Designing a minibinder against Msm_0064

The target was Msm_0064, a UPF0305 family protein from Methanobrevibacter. The site combined nonpolar and aromatic side chains on its helices with neighbouring loops rich in charged residues.

Target sequence: MKASKLLNEIRENLKDYPIDYLKNKVTDDRYKDPLTKSLAKYNSGVYDEIYEKELENDFKINDGVVQKIKGDINFYFDKYAPNDNETKEFTKYISLYLALIVKKPLHPYGNDPKKDEVYMKNNSYYCKGRAKFIKDQKSLCRYCICKNPPFAFMF

The starting design was a 71-residue helical minibinder: MTKKEKEDLKLLRDLLFSVMWYGISYIKAEVLKSLKSYPNLTKKGRKFVKRMKKAVKKGKIPEFIAKELKK

This is the structural model for those sequences.
């Protein structure tokens, strides 16, 4: 399928998501943990980017990969969170955008190989957890753009 | 449950869903750090934290989520 077609599908399926709930977590002092805060900030930023994105070219995306990502997320939520359809659809379409449209990490990232679990260096993305999760059917690591870090940064 | 207990469990369940997306191995350090961010939990909240830490160490987060959501 064309990237423009997928981007339109992503926008159509996210338009009714209550994004203010996610944005309010970023500033809600009841959420004191860095995982909830960093994920809420990253995903709300990605949501805003989705509606501002202008494709420079309309490249082809493999339909099989699109269906496999959807299927894996559907399977995961149907098994472990079957009543949370809203989070399922949000996760599905945010992940499709990140993995296939813009090729950015599925998780929040930084720029410090020593401090950050997921980081950008020399125009590439790296994830210190990739080797452990690439074999786990419960993760999307096989679709993530991140590479294994050089051995000097594996710890 | 009291209002405070319900709030504790809501915040901890939201953290648990965040854990689901980070993968288990780099989440051990981040979960322990995140749990220190909540010093004034109720007894029920602290019991939830203890169970969550055990599931993180065993790599059983999705199974733990499924179990807790059925309650």

Its first helix ran from target Tyr21, Lys25 and Tyr31 toward Leu35, Leu39 and Phe77. Its second helix and the following loop met target Lys32 and Asp33, while its fourth helix lay by Tyr80 and Ala81. All structures and outcomes here were predicted by a model, and none was tested experimentally. Each candidate was made from, and compared with, the best design so far, called the incumbent. Edits always refer to binder residues.

1. Lys10Met, Ile24Gln and Tyr38Asp together were predicted to be deleterious. Binder Lys10 had hydrogen-bonded to target Tyr21 and Tyr31, and Tyr38 to target Asp33 and the Lys32 backbone. Methionine cannot replace lysine as a donor, and Asp38 may have repelled Asp33. The model could not place this candidate reliably, so these explanations, as in all such cases, were inferred from the incumbent's contacts.

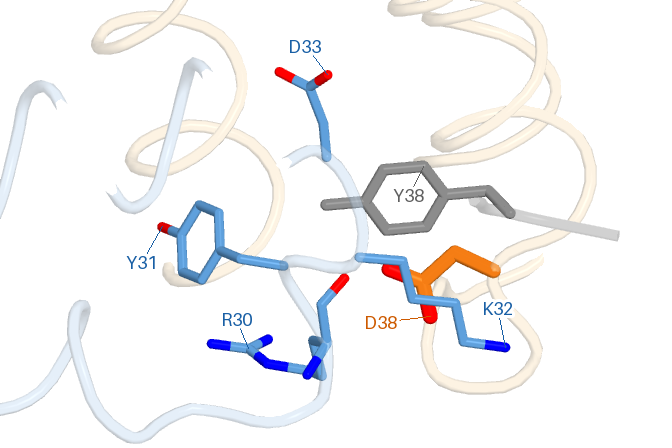
Tyr38Asp is shown with the old side chain in gray, the new one in orange, and target Arg30, Tyr31, Lys32 and Asp33 in blue. Only one of the repeated predictions is pictured each time, with dashes for its possible hydrogen bonds; the discussion ignores those that don't recur across predictions.

2. With Phe17Tyr and Tyr38His, the candidate was less likely to bind, by the model. No dependable complex emerged. Binder Phe17 had rested against target Ala81, where an added hydroxyl may have lacked a partner, and histidine may have been too short to reproduce the hydrogen bonds of Tyr38.

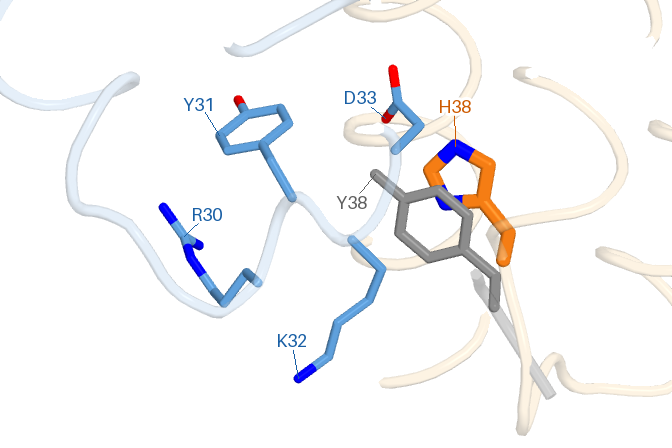
Tyr38His is shown beside target Tyr31, Lys32 and Asp33.

3. The candidate carrying Asp14Lys and Glu63Leu was predicted to bind more weakly. Both edits removed salt-bridging acids: Asp14 had paired with target Lys25, and Glu63 with target Lys138. The new arrangement was uncertain, but a lysine facing Lys25 plausibly turned attraction into repulsion.

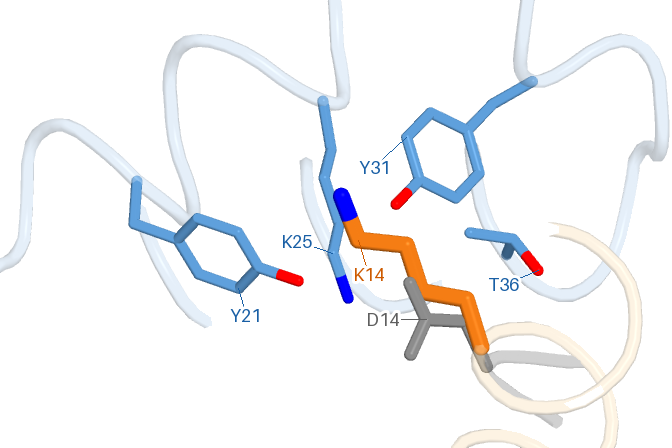
Asp14Lys is laid onto the earlier design's pose, near target Tyr21, Lys25 and Tyr31.

4. Pairing Tyr38Thr with Leu69Tyr made binding less likely, by the model. Threonine probably could not reach across the target's Lys32 and Asp33 as tyrosine had, while a large ring at position 69 may have crowded target Ala81. Without a trustworthy structure, neither idea could be checked.

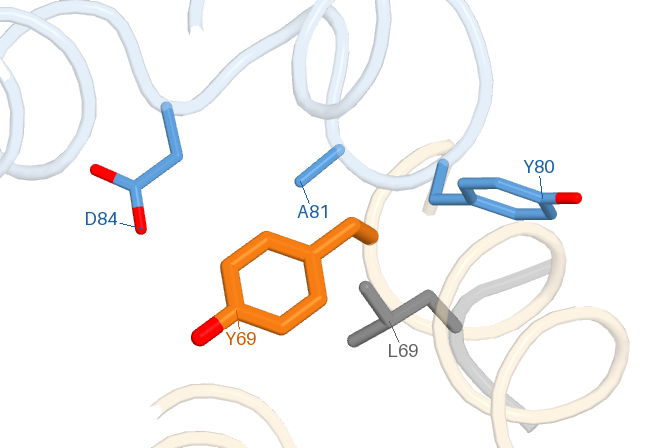
Leu69Tyr appears with target Tyr80, Ala81 and Asp84.

5. Trp21Asn, Tyr38Trp and Glu63Leu were predicted to weaken binding. Binder Trp21 had nestled against target Leu39, Phe77 and Thr91, a largely nonpolar surface that a small, polar asparagine would cover poorly. The other edits also replaced interacting side chains, and the binder's placement was unresolved, so no single loss could be blamed.

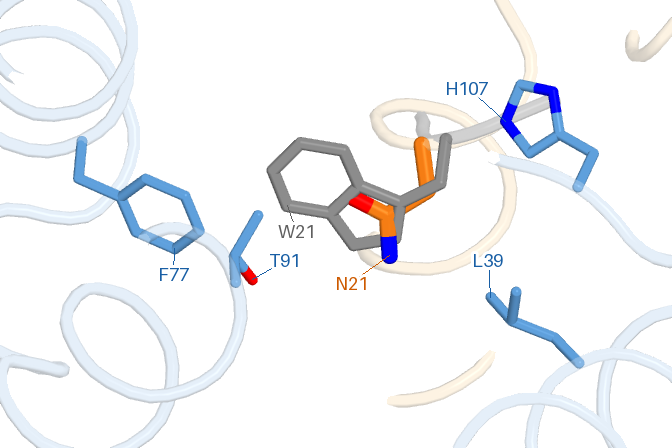
Trp21Asn is drawn among target Leu39, Phe77, Thr91 and His107.

6. The model judged Glu7Asp with Leu15Asp deleterious. It found no convincing way to seat the binder. Glu7 had only grazed target Arg30, but Leu15 had lain against target Leu35. Burying a carboxylate beside leucine means stripping away water with little in return, which may have contributed.

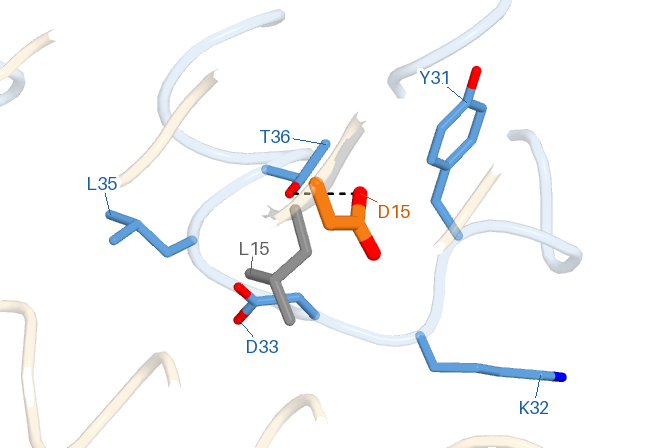
Leu15Asp is shown near target Asp33, Leu35 and Thr36.

7. Asp14Glu and Tyr38Leu gave a candidate predicted to bind more weakly. Its position on the target was unclear. Glutamate kept the charge, but its extra length may have upset the bonds to target Tyr21, Lys25 and Tyr31. Leucine, like every earlier replacement for binder Tyr38, lacked a hydroxyl held at the end of a ring.

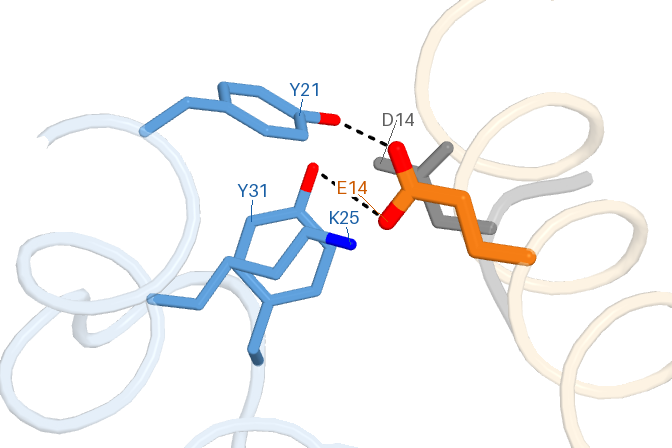
Asp14Glu appears beside target Tyr21, Lys25 and Tyr31.

8. Ser18Leu, Tyr26Asn and Ser37Gln left the design less likely to bind, by the model. Binder Tyr26 had hydrogen-bonded to target His107 and touched Glu117, perhaps beyond the reach of asparagine. Leucine may also have been too bulky where Ser18 approached target Leu35, Thr36 and Leu39, though the predicted complex was too uncertain to tell.

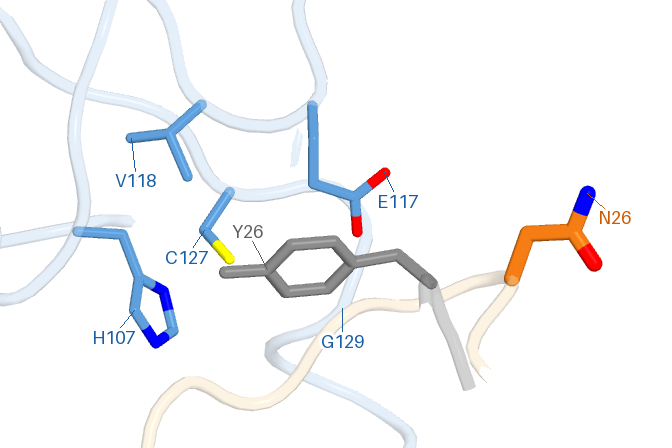
Tyr26Asn is drawn with target His107, Glu117 and Gly129.

9. With Leu15Phe and Pro62Gln, the candidate was predicted to bind more tightly and became the incumbent. Phe15 kept the contact with target Leu35 and also reached Asp33, suggesting that a broader nonpolar side chain fitted better. Gln62 only brushed target Tyr80, whereas proline had leaned on Tyr76 and Tyr80, although removing proline may have steadied the helix. Elsewhere, binder Ser18 gained a hydrogen bond to target Thr36, and binder Glu7 and Trp21 met target Arg30 and His107, respectively. Binder Ser25 and Ser37 lost contact with target Phe133 and Asp33.

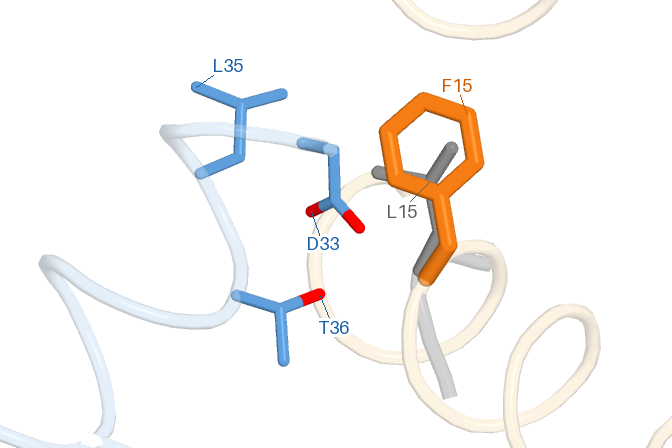
Leu15Phe is shown beside target Asp33, Leu35 and Thr36.

10. Gln62Ile with Leu69Glu was predicted to be strongly deleterious. Gln62 had offered little contact to lose, but Leu69 had covered target Ala81, whose methyl group cannot compensate for a buried charge. That mismatch was a plausible cause, although the model produced no reliable complex.

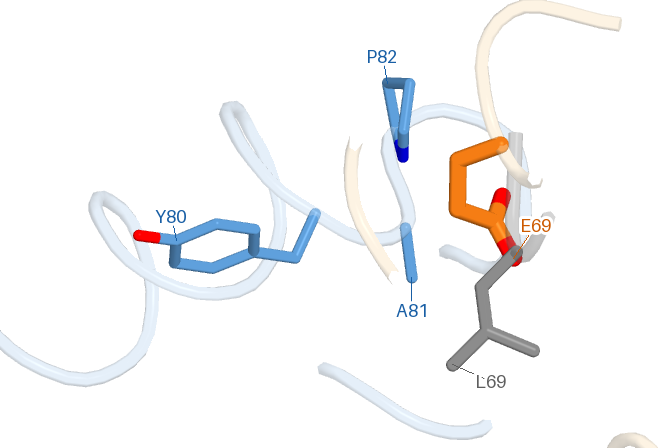
Leu69Glu appears with target Tyr80, Ala81 and Pro82.

11. After Glu7Arg and Lys70Asn, binding was far less likely, by the model. Binder Glu7 had formed a salt bridge with target Arg30, so arginine probably set like charges against each other. Binder Lys70 had touched target Pro82 and bonded to Asn83 through its own backbone. The candidate's placement was too doubtful to show whether those contacts survived.

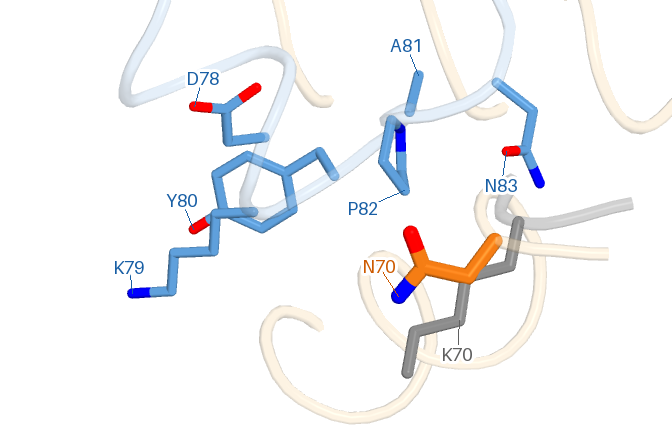
Lys70Asn is drawn near target Ala81, Pro82 and Asn83.

12. Tyr22Met and Ser34Gln were predicted to be beneficial as a pair, and both were carried forward. Met22 retained the contacts with target Leu35, His107 and Pro108, so a ring seemed unnecessary there. Ser34 had touched target Asp33, whereas Gln34 lay against Pro34 and hydrogen-bonded to the Leu35 backbone, presumably thanks to its greater reach. Binder Ile24 and Tyr26 gained contacts with target Leu35 and Lys132, respectively, while binder Lys10 lost its bond to target Tyr31.

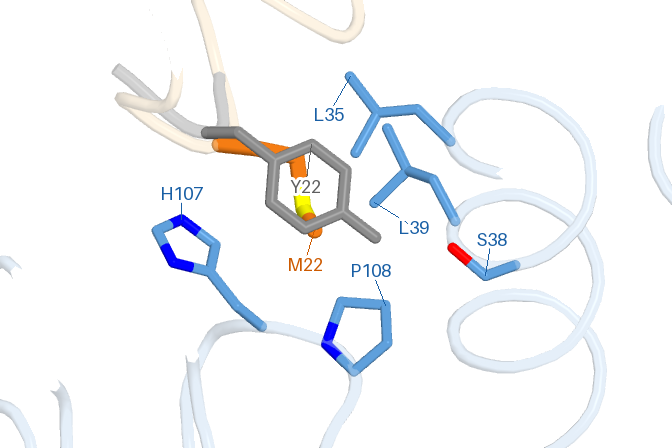
Tyr22Met is shown among target Leu35, Leu39, His107 and Pro108.

13. The candidate with Asp14Met, Phe17Ala and Tyr26Arg was predicted to bind much more weakly. It had no well-defined bound arrangement. Methionine removed the charge facing target Lys25, and alanine removed a ring that by then lay against target Phe77 and Thr87. Arg26 might have paired with target Glu117, but could also have repelled Lys132 and fitted Phe133 less well than tyrosine.

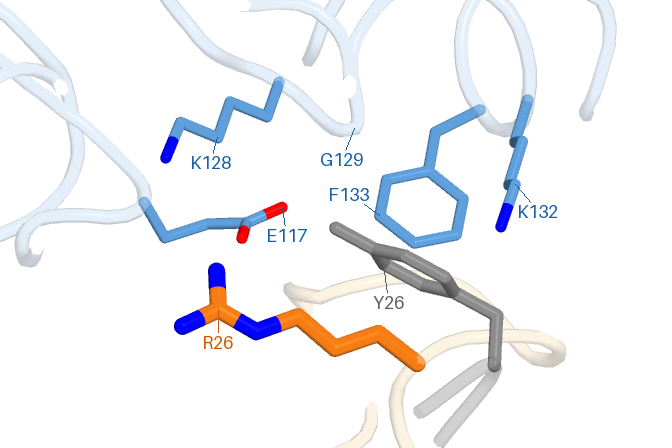
Tyr26Arg appears with target Glu117, Gly129, Lys132 and Phe133.

14. Ser18Thr and Ile24Gly made the design far less likely to bind, by the model. Thr18 preserved the contact with target Leu35 and the hydrogen bond to Thr36. Gly24, however, gave up isoleucine's contact with Leu35, and binder Tyr26 left target Lys132 and Phe133 for Leu35. Flexible glycine may have loosened the binder's loop, though neither edit was tested alone.

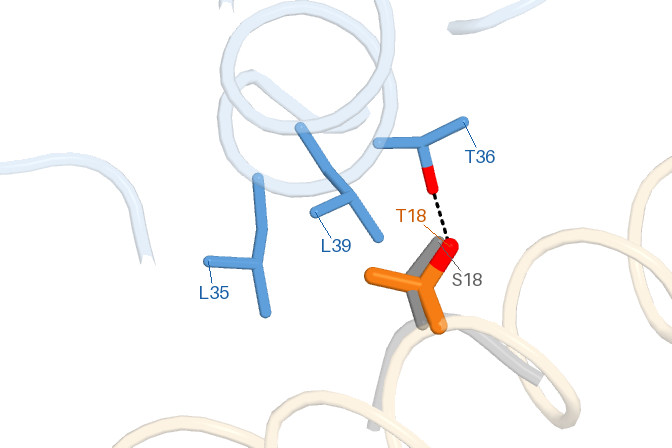
Ser18Thr is drawn beside target Leu35, Thr36 and Leu39.

15. For Leu11Lys, Phe17Ile and Gln34Asn, the prediction was much weaker binding. The model could not settle on a complex. Lysine brought a positive charge to where Leu11 had met target Arg30 and Tyr31, and isoleucine removed the ring beside target Phe77. Asparagine, one methylene shorter than glutamine, may have fallen short of the target's Leu35 backbone.

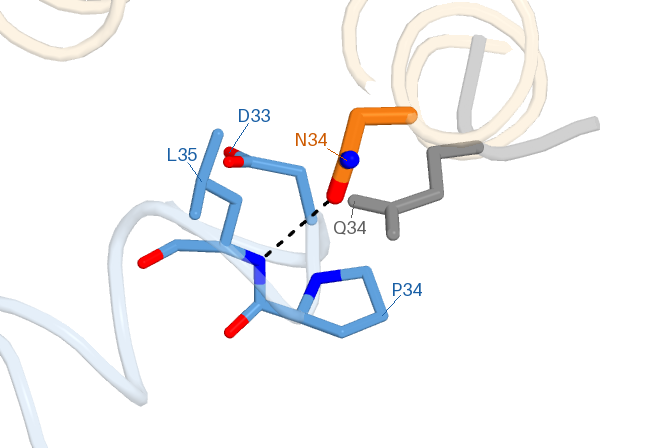
Gln34Asn is shown with target Asp33, Pro34 and Leu35.

16. Gly23Met with Lys71Asn was predicted to be deleterious. Gly23 had only skimmed target Phe133, whereas methionine made contact with Tyr76, and position 71, previously free, came just within reach of target Asn83. Binder Tyr38 lost its contact with target Tyr31. These changes did not clearly explain the result, though the loop may have needed glycine's backbone freedom.

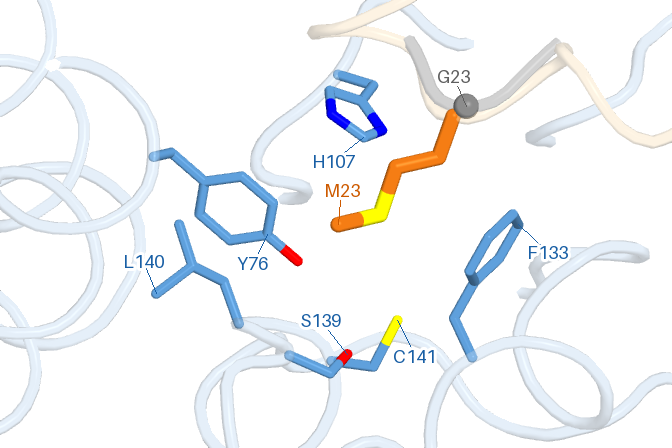
Gly23Met appears near target Tyr76, His107 and Phe133.

17. Met52Phe, Ala66Lys and Lys70Ser made binding more likely, by the model, and all were kept. Position 52 had no lasting target contact before or after, and Lys66 lay against target Tyr80 as alanine had. Ser70 stayed on target Pro82 and made a backbone hydrogen bond to Asn83, as Lys70 had in an earlier incumbent. That bond or better packing within the binder may have helped, but the contacts did not settle the cause.

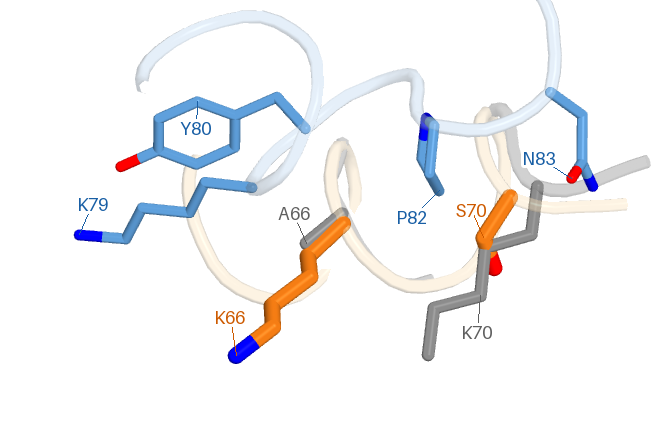
Lys70Ser and Ala66Lys are drawn with target Lys79, Tyr80, Pro82 and Asn83.

Candidate 17 was the best design overall, with a confidently modelled interface, and was predicted to be far more likely to bind than the start. It carried Leu15Phe, Tyr22Met, Ser34Gln, Met52Phe, Pro62Gln, Ala66Lys and Lys70Ser.

Final sequence: MTKKEKEDLKLLRDFLFSVMWMGISYIKAEVLKQLKSYPNLTKKGRKFVKRFKKAVKKGKIQEFIKKELSK

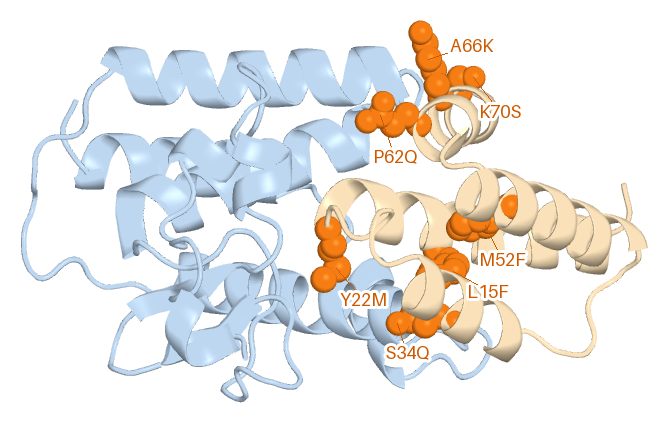
The final complex is shown with the target in pale blue, the binder in pale orange, and side chains that differ from the start as orange spheres.

Because edits always came in groups, preferences at single positions remained inferences. The predictions favored a nonpolar centre on the binder's first helix: Phe15 against target Leu35, Phe17 against Phe77 and Thr87, Trp21 among Leu39, Phe77 and His107, and Met22 by Leu35 and Pro108. Earlier in that helix, they favored acids at positions 7 and 14, facing target Arg30 and Lys25, with nonpolar Leu11 between them.

Around this centre, they favored binder side chains long enough to both pack and hydrogen-bond: Tyr26 toward target Glu117, Gln34 toward the Leu35 backbone, and Tyr38 toward Lys32 and Asp33. They also favored keeping Gly23 and Ile24 in the binder's loop, and Leu69 over target Ala81. The changes to avoid, by the model, were reversing the paired acids, putting charges on nonpolar contacts, shrinking the central aromatic residues, and replacing Tyr26 or Tyr38.